Editing an antibody Fv against a Nocardioides sigma-70 region 2 protein

The target was an RNA polymerase sigma-70 region 2 domain-containing protein from unclassified Nocardioides, or possibly one domain of it: MSTVDASRGAKPDADLLLCLAETAPGPDRVRLERQVVRLHKMMARDIARCYVPLGVEQGRATRLALAALLRAVRTYDHSIRLDFERYATSLIQLELSRSLQSR

The starting binder was an antibody Fv: VH: EVQLVESGGGLVQPGGSLRLSCAASGFSIRVYGMHWVRQAPGKGLEWVAGIQVYKGSTYYADSVKGRFTISADTSKNTAYLQMNSLRAEDTAVYYCARSVSWAVSDLPYWGQGTLVTVSS VL: DIQMTQSPSSLSASVGDRVTITCRASQDIGKVYAWYQQKPGKAPKLLISWLERFQSGVPSRFSGSGSGTDFTLTISSLQPEDFATYYCQQTYDYPVTFGQGTKVEIK

Folding the sequences together gives this model.
């Protein structure tokens, strides 16, 4: 009982979940990928919020960031040797930076 | 458009100090890594310092640890390099650069550089 | 610290030649590296990155390859405007480190 409660405060490792998803059957892979997305939605929204003062409309900034997060989950490859949060952050910021250039 | 403009370079005696500024426009320095990279005359690129403003993290090359301090003022959208105890080997063009994200150090944007000369 | 060892330090080649520049990391960095071009009197320009190319107009004759510790920049058909110094960089960890540079000279 108490051991379960203590482990409840630890977040699942996104790198481990995506490693498991790489070899999982289709429905299990989708569930694992969705779990990683849910764990990082706040991070993506926080990044998007930083671009609103620069002129990216708030709804568009959020949509671009969440789309980039989903692309990060689907394209993550452990052979790149970068943890998932660093990988996803870079893809999100690249997409938001492009939206500023397109006016 | 993204622009980086360095200033504060000049001639200084060994043991002296200078403060370099990098004024940024077209993005918020808060969400990116800001870096200083130097190039001594006729030499290659040497990374000097970096700051991840969002995380409050700073990083230094061994050659400058304890002497140089990188900082940022988000209200002015400006990064700084305070250089103390300057030596002749610190003579270089100092470039300011912005990373692709705060998470990695690919440097897609560079300023034009400012010359620091340390000489008697 | 991750050291980047670049070779050769310089080369001379004719227009149309295939040029290969190599870089070795002191530890496995996967694909987390970049290549820069620097022309005399100018700031470096990001040429190749693991994320994607950032400069519009980077010619298709430039390509990067390698993963782990050994990386190459290839110019498939050297042009007169490719006279420059090229640097590799690991973007994986701090401190950030560059190779020592390769000067490409064209007659």

Numbering is sequential along each chain and follows no antibody scheme. Binder residues carry VH or VL, and all others belong to the target. Every structure and outcome here is a computational prediction, and none comes from an assay.

The site was mostly helical. In the starting design, CDR-H1 lay against target C50, Y51 and Q93, and CDR-H3 ran along R86, T89, S90 and Q93. The light chain covered target I80, R81 and L82 and extended across Y87 to L94 and R98. Each variant was made from the best design so far, called the template.

The first variant combined VH Y32N with VL W50L/E52T, and honestly, it looked like a predicted improvement. In CDR-L2, the smaller VL L50 kept target I80 and Y87 but let go of L82, while VL T52 gave up L94 and a salt bridge to R98. In CDR-H1, VH N32 lost the tyrosine's hydrogen bond to Y51. Elsewhere, VH V31 reached target L54 and VL K31 bonded to S79, but with so much lost, the contacts did not readily explain the gain. This became the template.

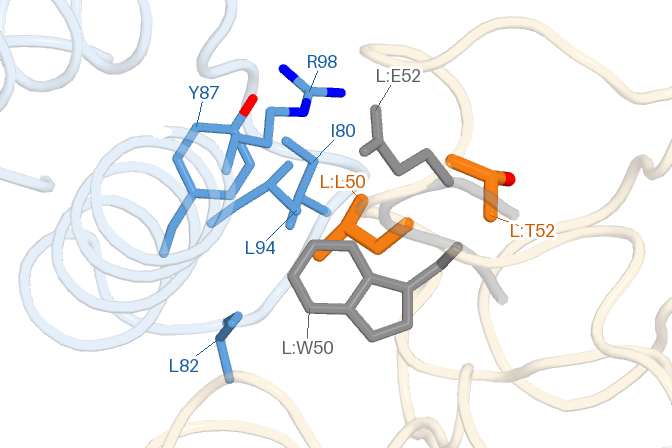
VL W50L/E52T near target I80, L82, Y87, L94 and R98, with old side chains gray, new ones orange and target residues blue. Throughout, dashed lines are the polar contacts of just the one model drawn; a bond that most other predictions lack is treated as absent in the text.

The VH N32Y and VL L51I variant was predicted to gain affinity. The restored tyrosine hydrogen-bonded to target Y51 and S97, where asparagine had only grazed S97. In CDR-L2, VL I51 kept the leucine's contact with S90 and added Y87, whose ring suits a branched hydrocarbon neighbor. Either edit could have outweighed the hydrogen bonds lost from VL R53 and VL F54, and both were carried forward.

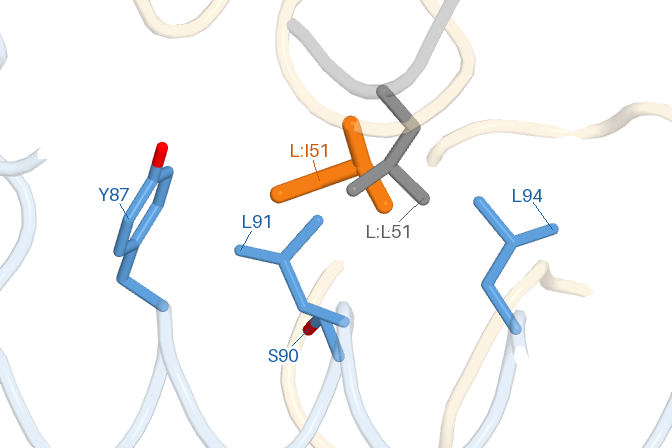
VL L51I beside target Y87, S90, L91 and L94.

For VL I51L/T52A, the computed binding outlook was negative. Leucine still lay against target Y87 and S90, and alanine lost only the threonine's glancing contact with L94. These small differences did not explain the result, and the template was kept.

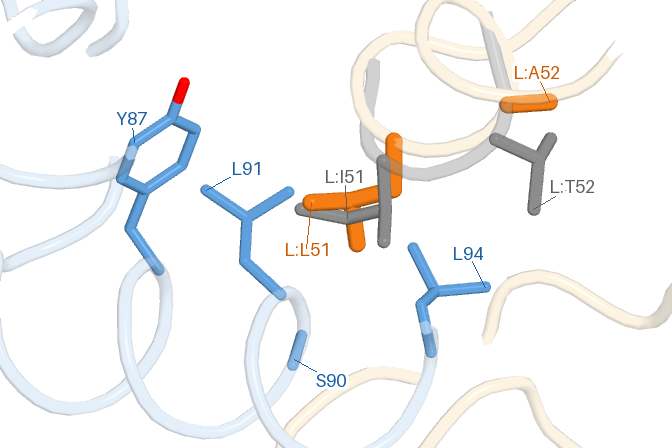
VL I51L/T52A beside target Y87, S90, L91 and L94.

With VH V31I and VL K31T/I51A, predicted engagement with the target faded sharply. The variant could not be placed reliably, so its contacts were unknown. In the template, VH V31 had rested on target Y51, VL K31 in CDR-L1 had bonded to S79 and the I80 backbone, and VL I51 had covered Y87 and S90. With separate patches altered together, no single edit could be blamed, and none was kept.

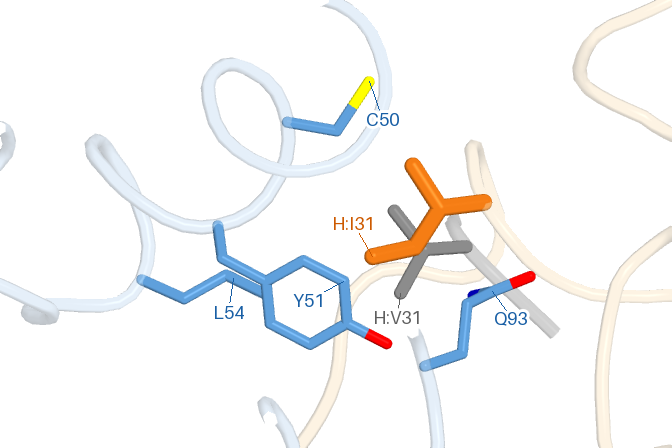
VH V31I with target C50, Y51, L54 and Q93.

Once VH R30K/Y54L and VL Y92R were introduced, the modelled interaction strengthened. In CDR-L3, VL R92 retained the backbone hydrogen bond to target R86, added one to the R81 backbone and leaned on L82. Arginine's long stem and hydrogen-donating tip may have suited this loop enough to offset the nearby positive charge of R81. VH position 30 made no lasting contact before or after, and VH L54 in CDR-H2 lost the tyrosine's contact with C50. The arginine was thus the likeliest contributor, though it was not tested alone. All three edits entered the template.

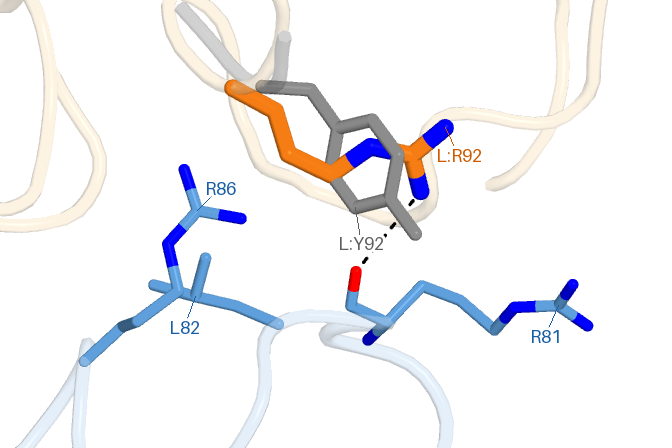
VL Y92R beside target R81, L82 and R86.

The VH R98S/V100N/S101Q mutant honestly looked like a large step backward in the prediction. Within CDR-H3, VH S98 lost a faint contact with target S97, and VH N100 traded valine's hydrophobic contact with L94 for glancing ones. VH Q101 still met S90 and Q93 but lacked serine's hydrogen bond to S90. The bond from VH Y32 to target Y51 also disappeared. The template stayed.

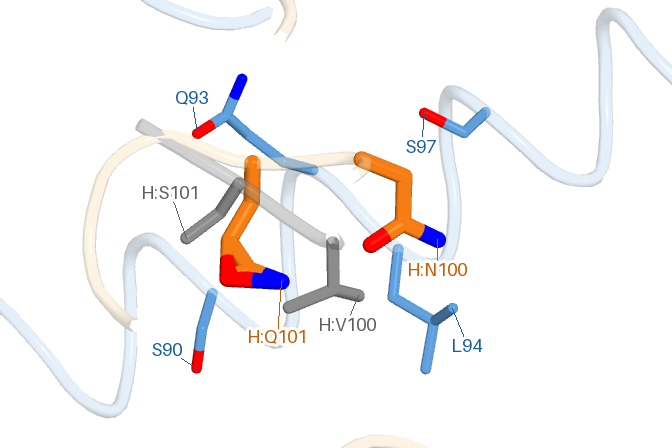
VH V100N/S101Q with target S90, Q93, L94 and S97.

The VH Y32F/S101N variant was expected to lose a great deal of affinity. Without the hydroxyl, VH F32 could not hydrogen-bond to target Y51 or S97 and merely rested on S97. VH N101 preserved the serine's contacts, including its bond to S90. This pointed toward the missing hydroxyl, although a cost from the larger asparagine could not be excluded. Neither edit was kept.

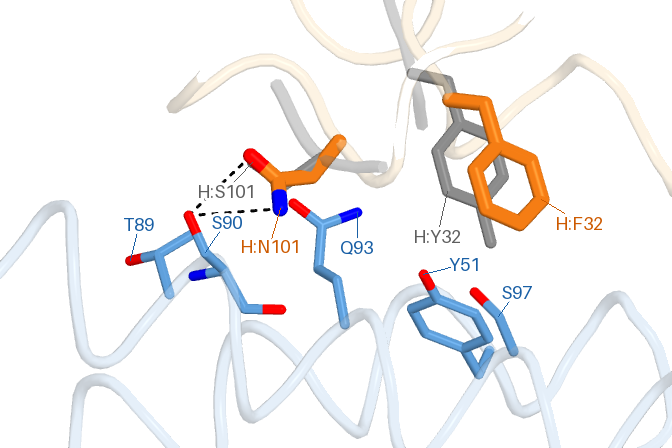
VH Y32F/S101N with target Y51, T89, S90, Q93 and S97.

The predicted outlook for VH S101P/Y109R with VL I29R was strongly negative. No trustworthy bound arrangement emerged. Previously, VH S101 had bonded to target S90 and VH Y109 to target Q101, while VL I29 had brushed I80 and R81. Proline removes the hydroxyl and restricts the backbone, so it may have distorted CDR-H3, but either arginine could also have mattered. The template was unchanged.

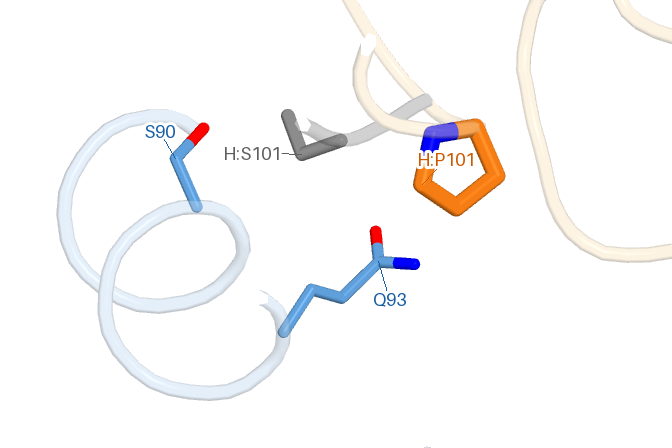
VH S101P, laid onto the template's pose, near target S90 and Q93.

With VH A103F and VL I29M/K31W, modelled engagement fell steeply. VH F103 still touched target R86 and T89 but lost alanine's backbone hydrogen bond to R86, and neighboring VH W102 came off I47. VL W31 only skimmed the surface where lysine had bonded to S79 and I80 and, in this template, formed a salt bridge with D77. VL M29 remained peripheral. The bulky rings seemed poor replacements for well-placed polar bonds, and the variant was dropped.

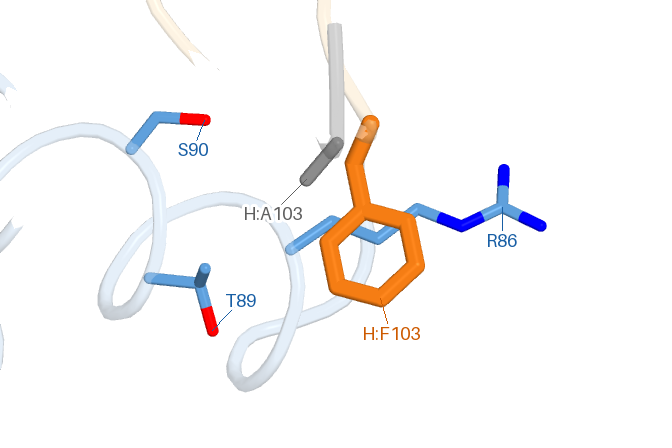
VH A103F beside target R86, T89 and S90.

Once VL L50W/I51L/R92Y was introduced, the computed interaction weakened greatly. All three edits restored starting residues. VL W50 regained target L82 and VL L51 kept Y87 and S90, but VL Y92 lost L82 and the bond to the R81 backbone. Framework residue VL S67 also lost its bond to the S79 backbone. The result supported the template's residues as a group, and they stayed.

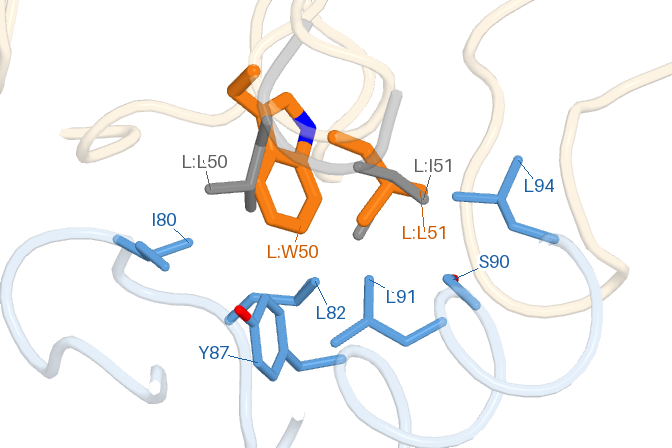
VL L50W/I51L with target I80, L82, Y87, S90, L91 and L94.

The VH A103Y and VL I51H mutant looked, honestly, like a major predicted setback. Like phenylalanine, VH Y103 lost the backbone bond to target R86, and here VL R92 also lost its hold on L82 and R86. A ring at VH position 103 may have crowded this meeting point of the two chains. VL H51 added a contact with L91, though it brought a more polar group to a largely hydrophobic patch. Both edits were discarded.

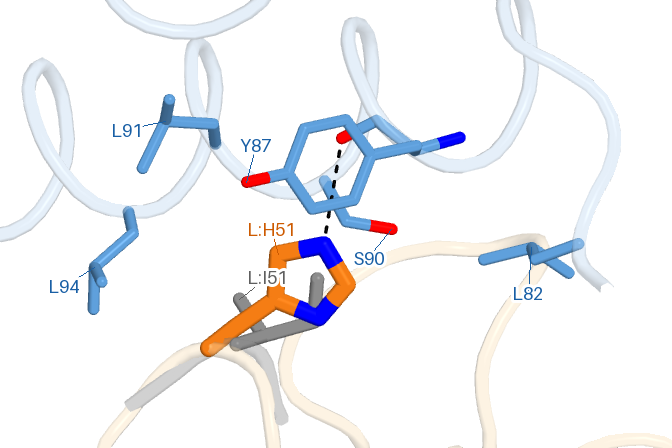
VL I51H with target L82, Y87, S90, L91 and L94.

The variant carrying VH A103S/Y109W and VL K31H was predicted to lose much affinity. The small VH S103 kept the backbone bond to target R86 and added bonds to R86 and S90, though it left T89. VH W109 lost the hydrogen bond to target Q101, and VL H31 lost the D77 salt bridge and the S79 bond. The new hydrogen bonds apparently did not compensate, and the template stood.

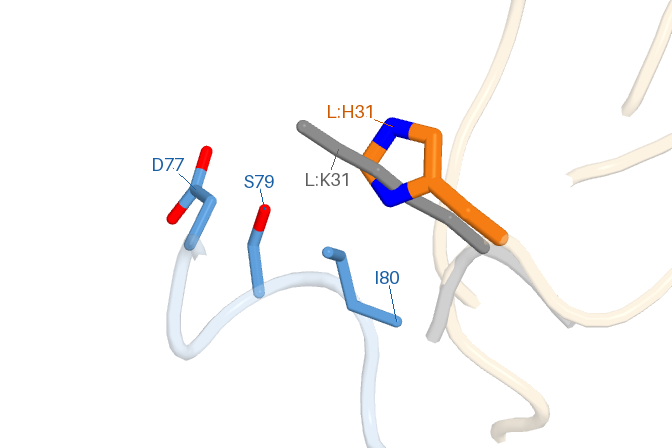
VL K31H beside target D77, S79 and I80.

For VH S101D/Y109R with VL L50I, the modelled binding outlook was far poorer. VH D101 lost target S90, VH R109 lost the bond to target Q101, and VL I50 kept I80 but left Y87. VH W102 and VH Y32 lost hydrogen bonds too, to Q93 and Y51 respectively. Burying a charge among neutral side chains is costly, so the aspartate may have unsettled this area. None of the edits was retained.

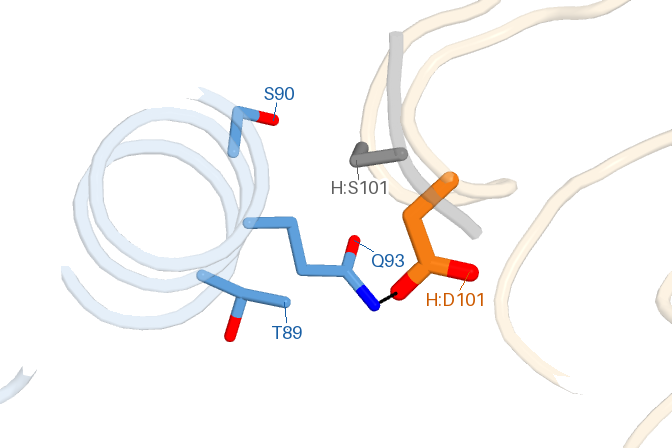
VH S101D beside target T89, S90 and Q93.

With VH W102H and VL R92L, expected engagement faded markedly. Tryptophan had spread across target I47, T89 and Q93, whereas the smaller histidine only hydrogen-bonded to Q93. VL L92 kept the backbone bond to R86, which needs no particular side chain, but lost R81 and L82. Both edits removed packing, so either could have been responsible. The template remained.

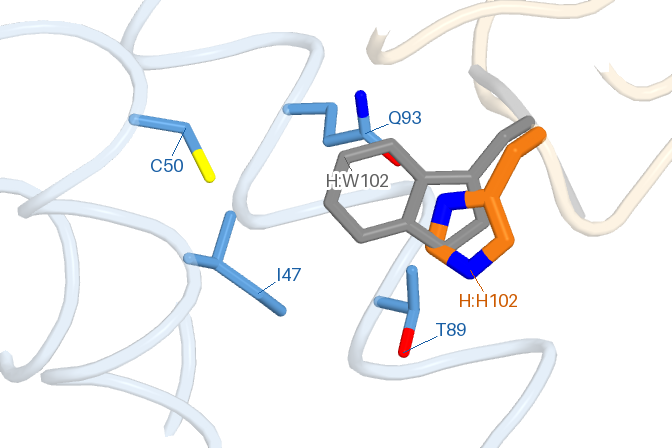
VH W102H with target I47, C50, T89 and Q93.

Once VH A103R and VL D28Y/G30N were introduced, the predicted interaction became much weaker. The complex could not be modelled with confidence. The edits removed the salt bridge from VL D28 to target R81, replaced a flexible CDR-L1 glycine, and put a long positive side chain where alanine had sat against R86. Crowding and repulsion were plausible but unconfirmed causes, and the variant was set aside.

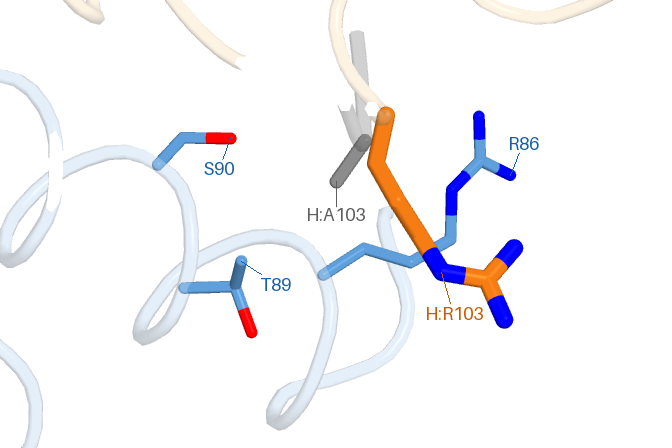
VH A103R, laid onto the template's pose, near target R86, T89 and S90.

The mutant with VH V31L and VL D28N/K31R honestly looked like a wash in the prediction. VH L31 exchanged target L54 for C50 while keeping Y51 and the backbone bond to Q93. VL R31 preserved the D77 salt bridge and made backbone bonds with S79 and I80. VL N28 still touched R81 without a salt bridge, suggesting that this charge pair was dispensable, at least alongside these edits. The template was not replaced.

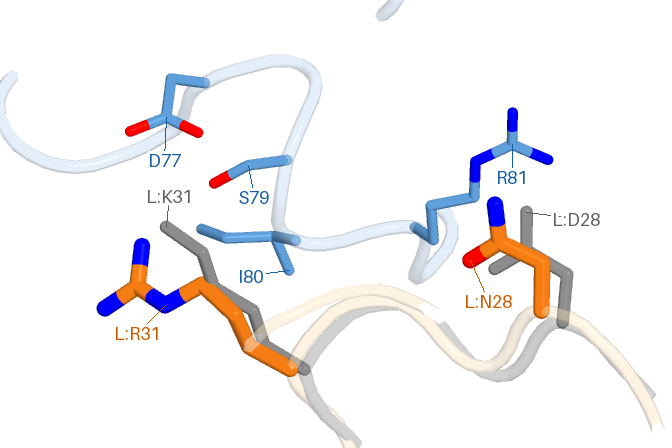
VL D28N/K31R with target D77, S79, I80 and R81.

The VH V104I and VL K31N/R92Y variant was computed to lose affinity heavily. VH I104 lay on target L82 just as valine had. VL N31, shorter and neutral, lost D77 and only grazed S79 and I80, while VL Y92 again gave up L82 and the R81 backbone bond. The light-chain losses offered the likelier explanation, and the edits were dropped.

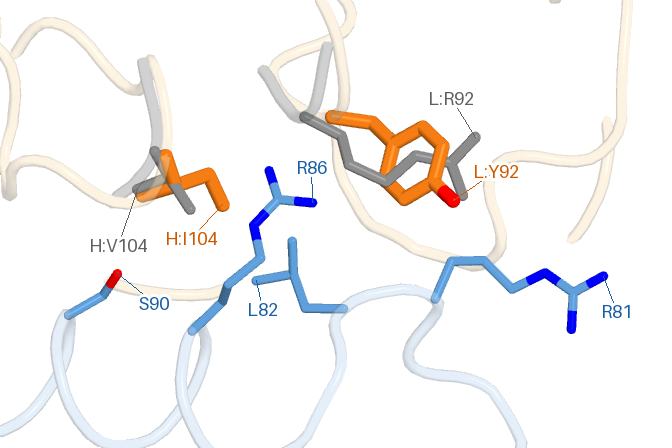
VH V104I and VL R92Y with target R81, L82, R86 and S90.

The best design overall was the fifth variant, predicted to bind far better than the start and differing from it by VH R30K/Y54L and VL W50L/L51I/E52T/Y92R: VH: EVQLVESGGGLVQPGGSLRLSCAASGFSIKVYGMHWVRQAPGKGLEWVAGIQVLKGSTYYADSVKGRFTISADTSKNTAYLQMNSLRAEDTAVYYCARSVSWAVSDLPYWGQGTLVTVSS VL: DIQMTQSPSSLSASVGDRVTITCRASQDIGKVYAWYQQKPGKAPKLLISLITRFQSGVPSRFSGSGSGTDFTLTISSLQPEDFATYYCQQTRDYPVTFGQGTKVEIK

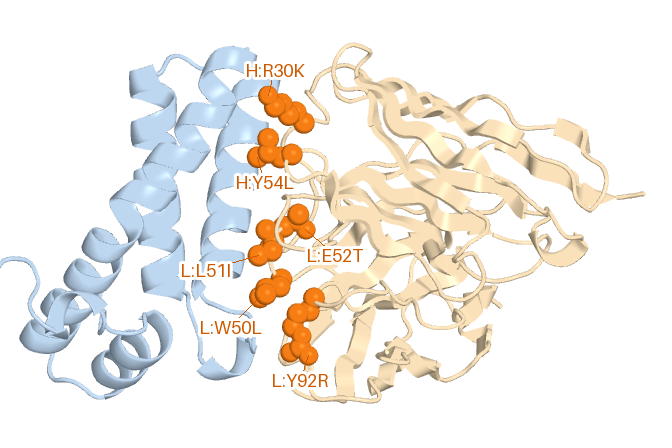
The whole final complex, with the target pale blue, the binder pale orange and side chains that differ from the start as orange spheres.

Because edits always came in groups, the preferences at single positions are inferences. Along the target's helices, the predictions favor a broad aromatic between two small residues: VH W102 over I47, T89 and Q93, flanked by VH S101 bonding to S90 and VH A103 bonding through its backbone to R86. They also favor tyrosine hydroxyls at VH Y32, facing target Y51 and S97, and at VH Y109, facing target Q101. Aliphatic side chains suit the hydrophobic patches, with valine or leucine at VH position 31, VH V100 on L94, and VL L50 and VL I51 around Y87.

Around target D77 to L82, the predictions favor long positive side chains: lysine or arginine at VL position 31 to pair with D77, and VL R92 to reach the R81 backbone. They argue against rings or arginine at VH position 103, replacing VH S101, shrinking VH W102, removing the VH Y32 hydroxyl and neutralizing VL position 31.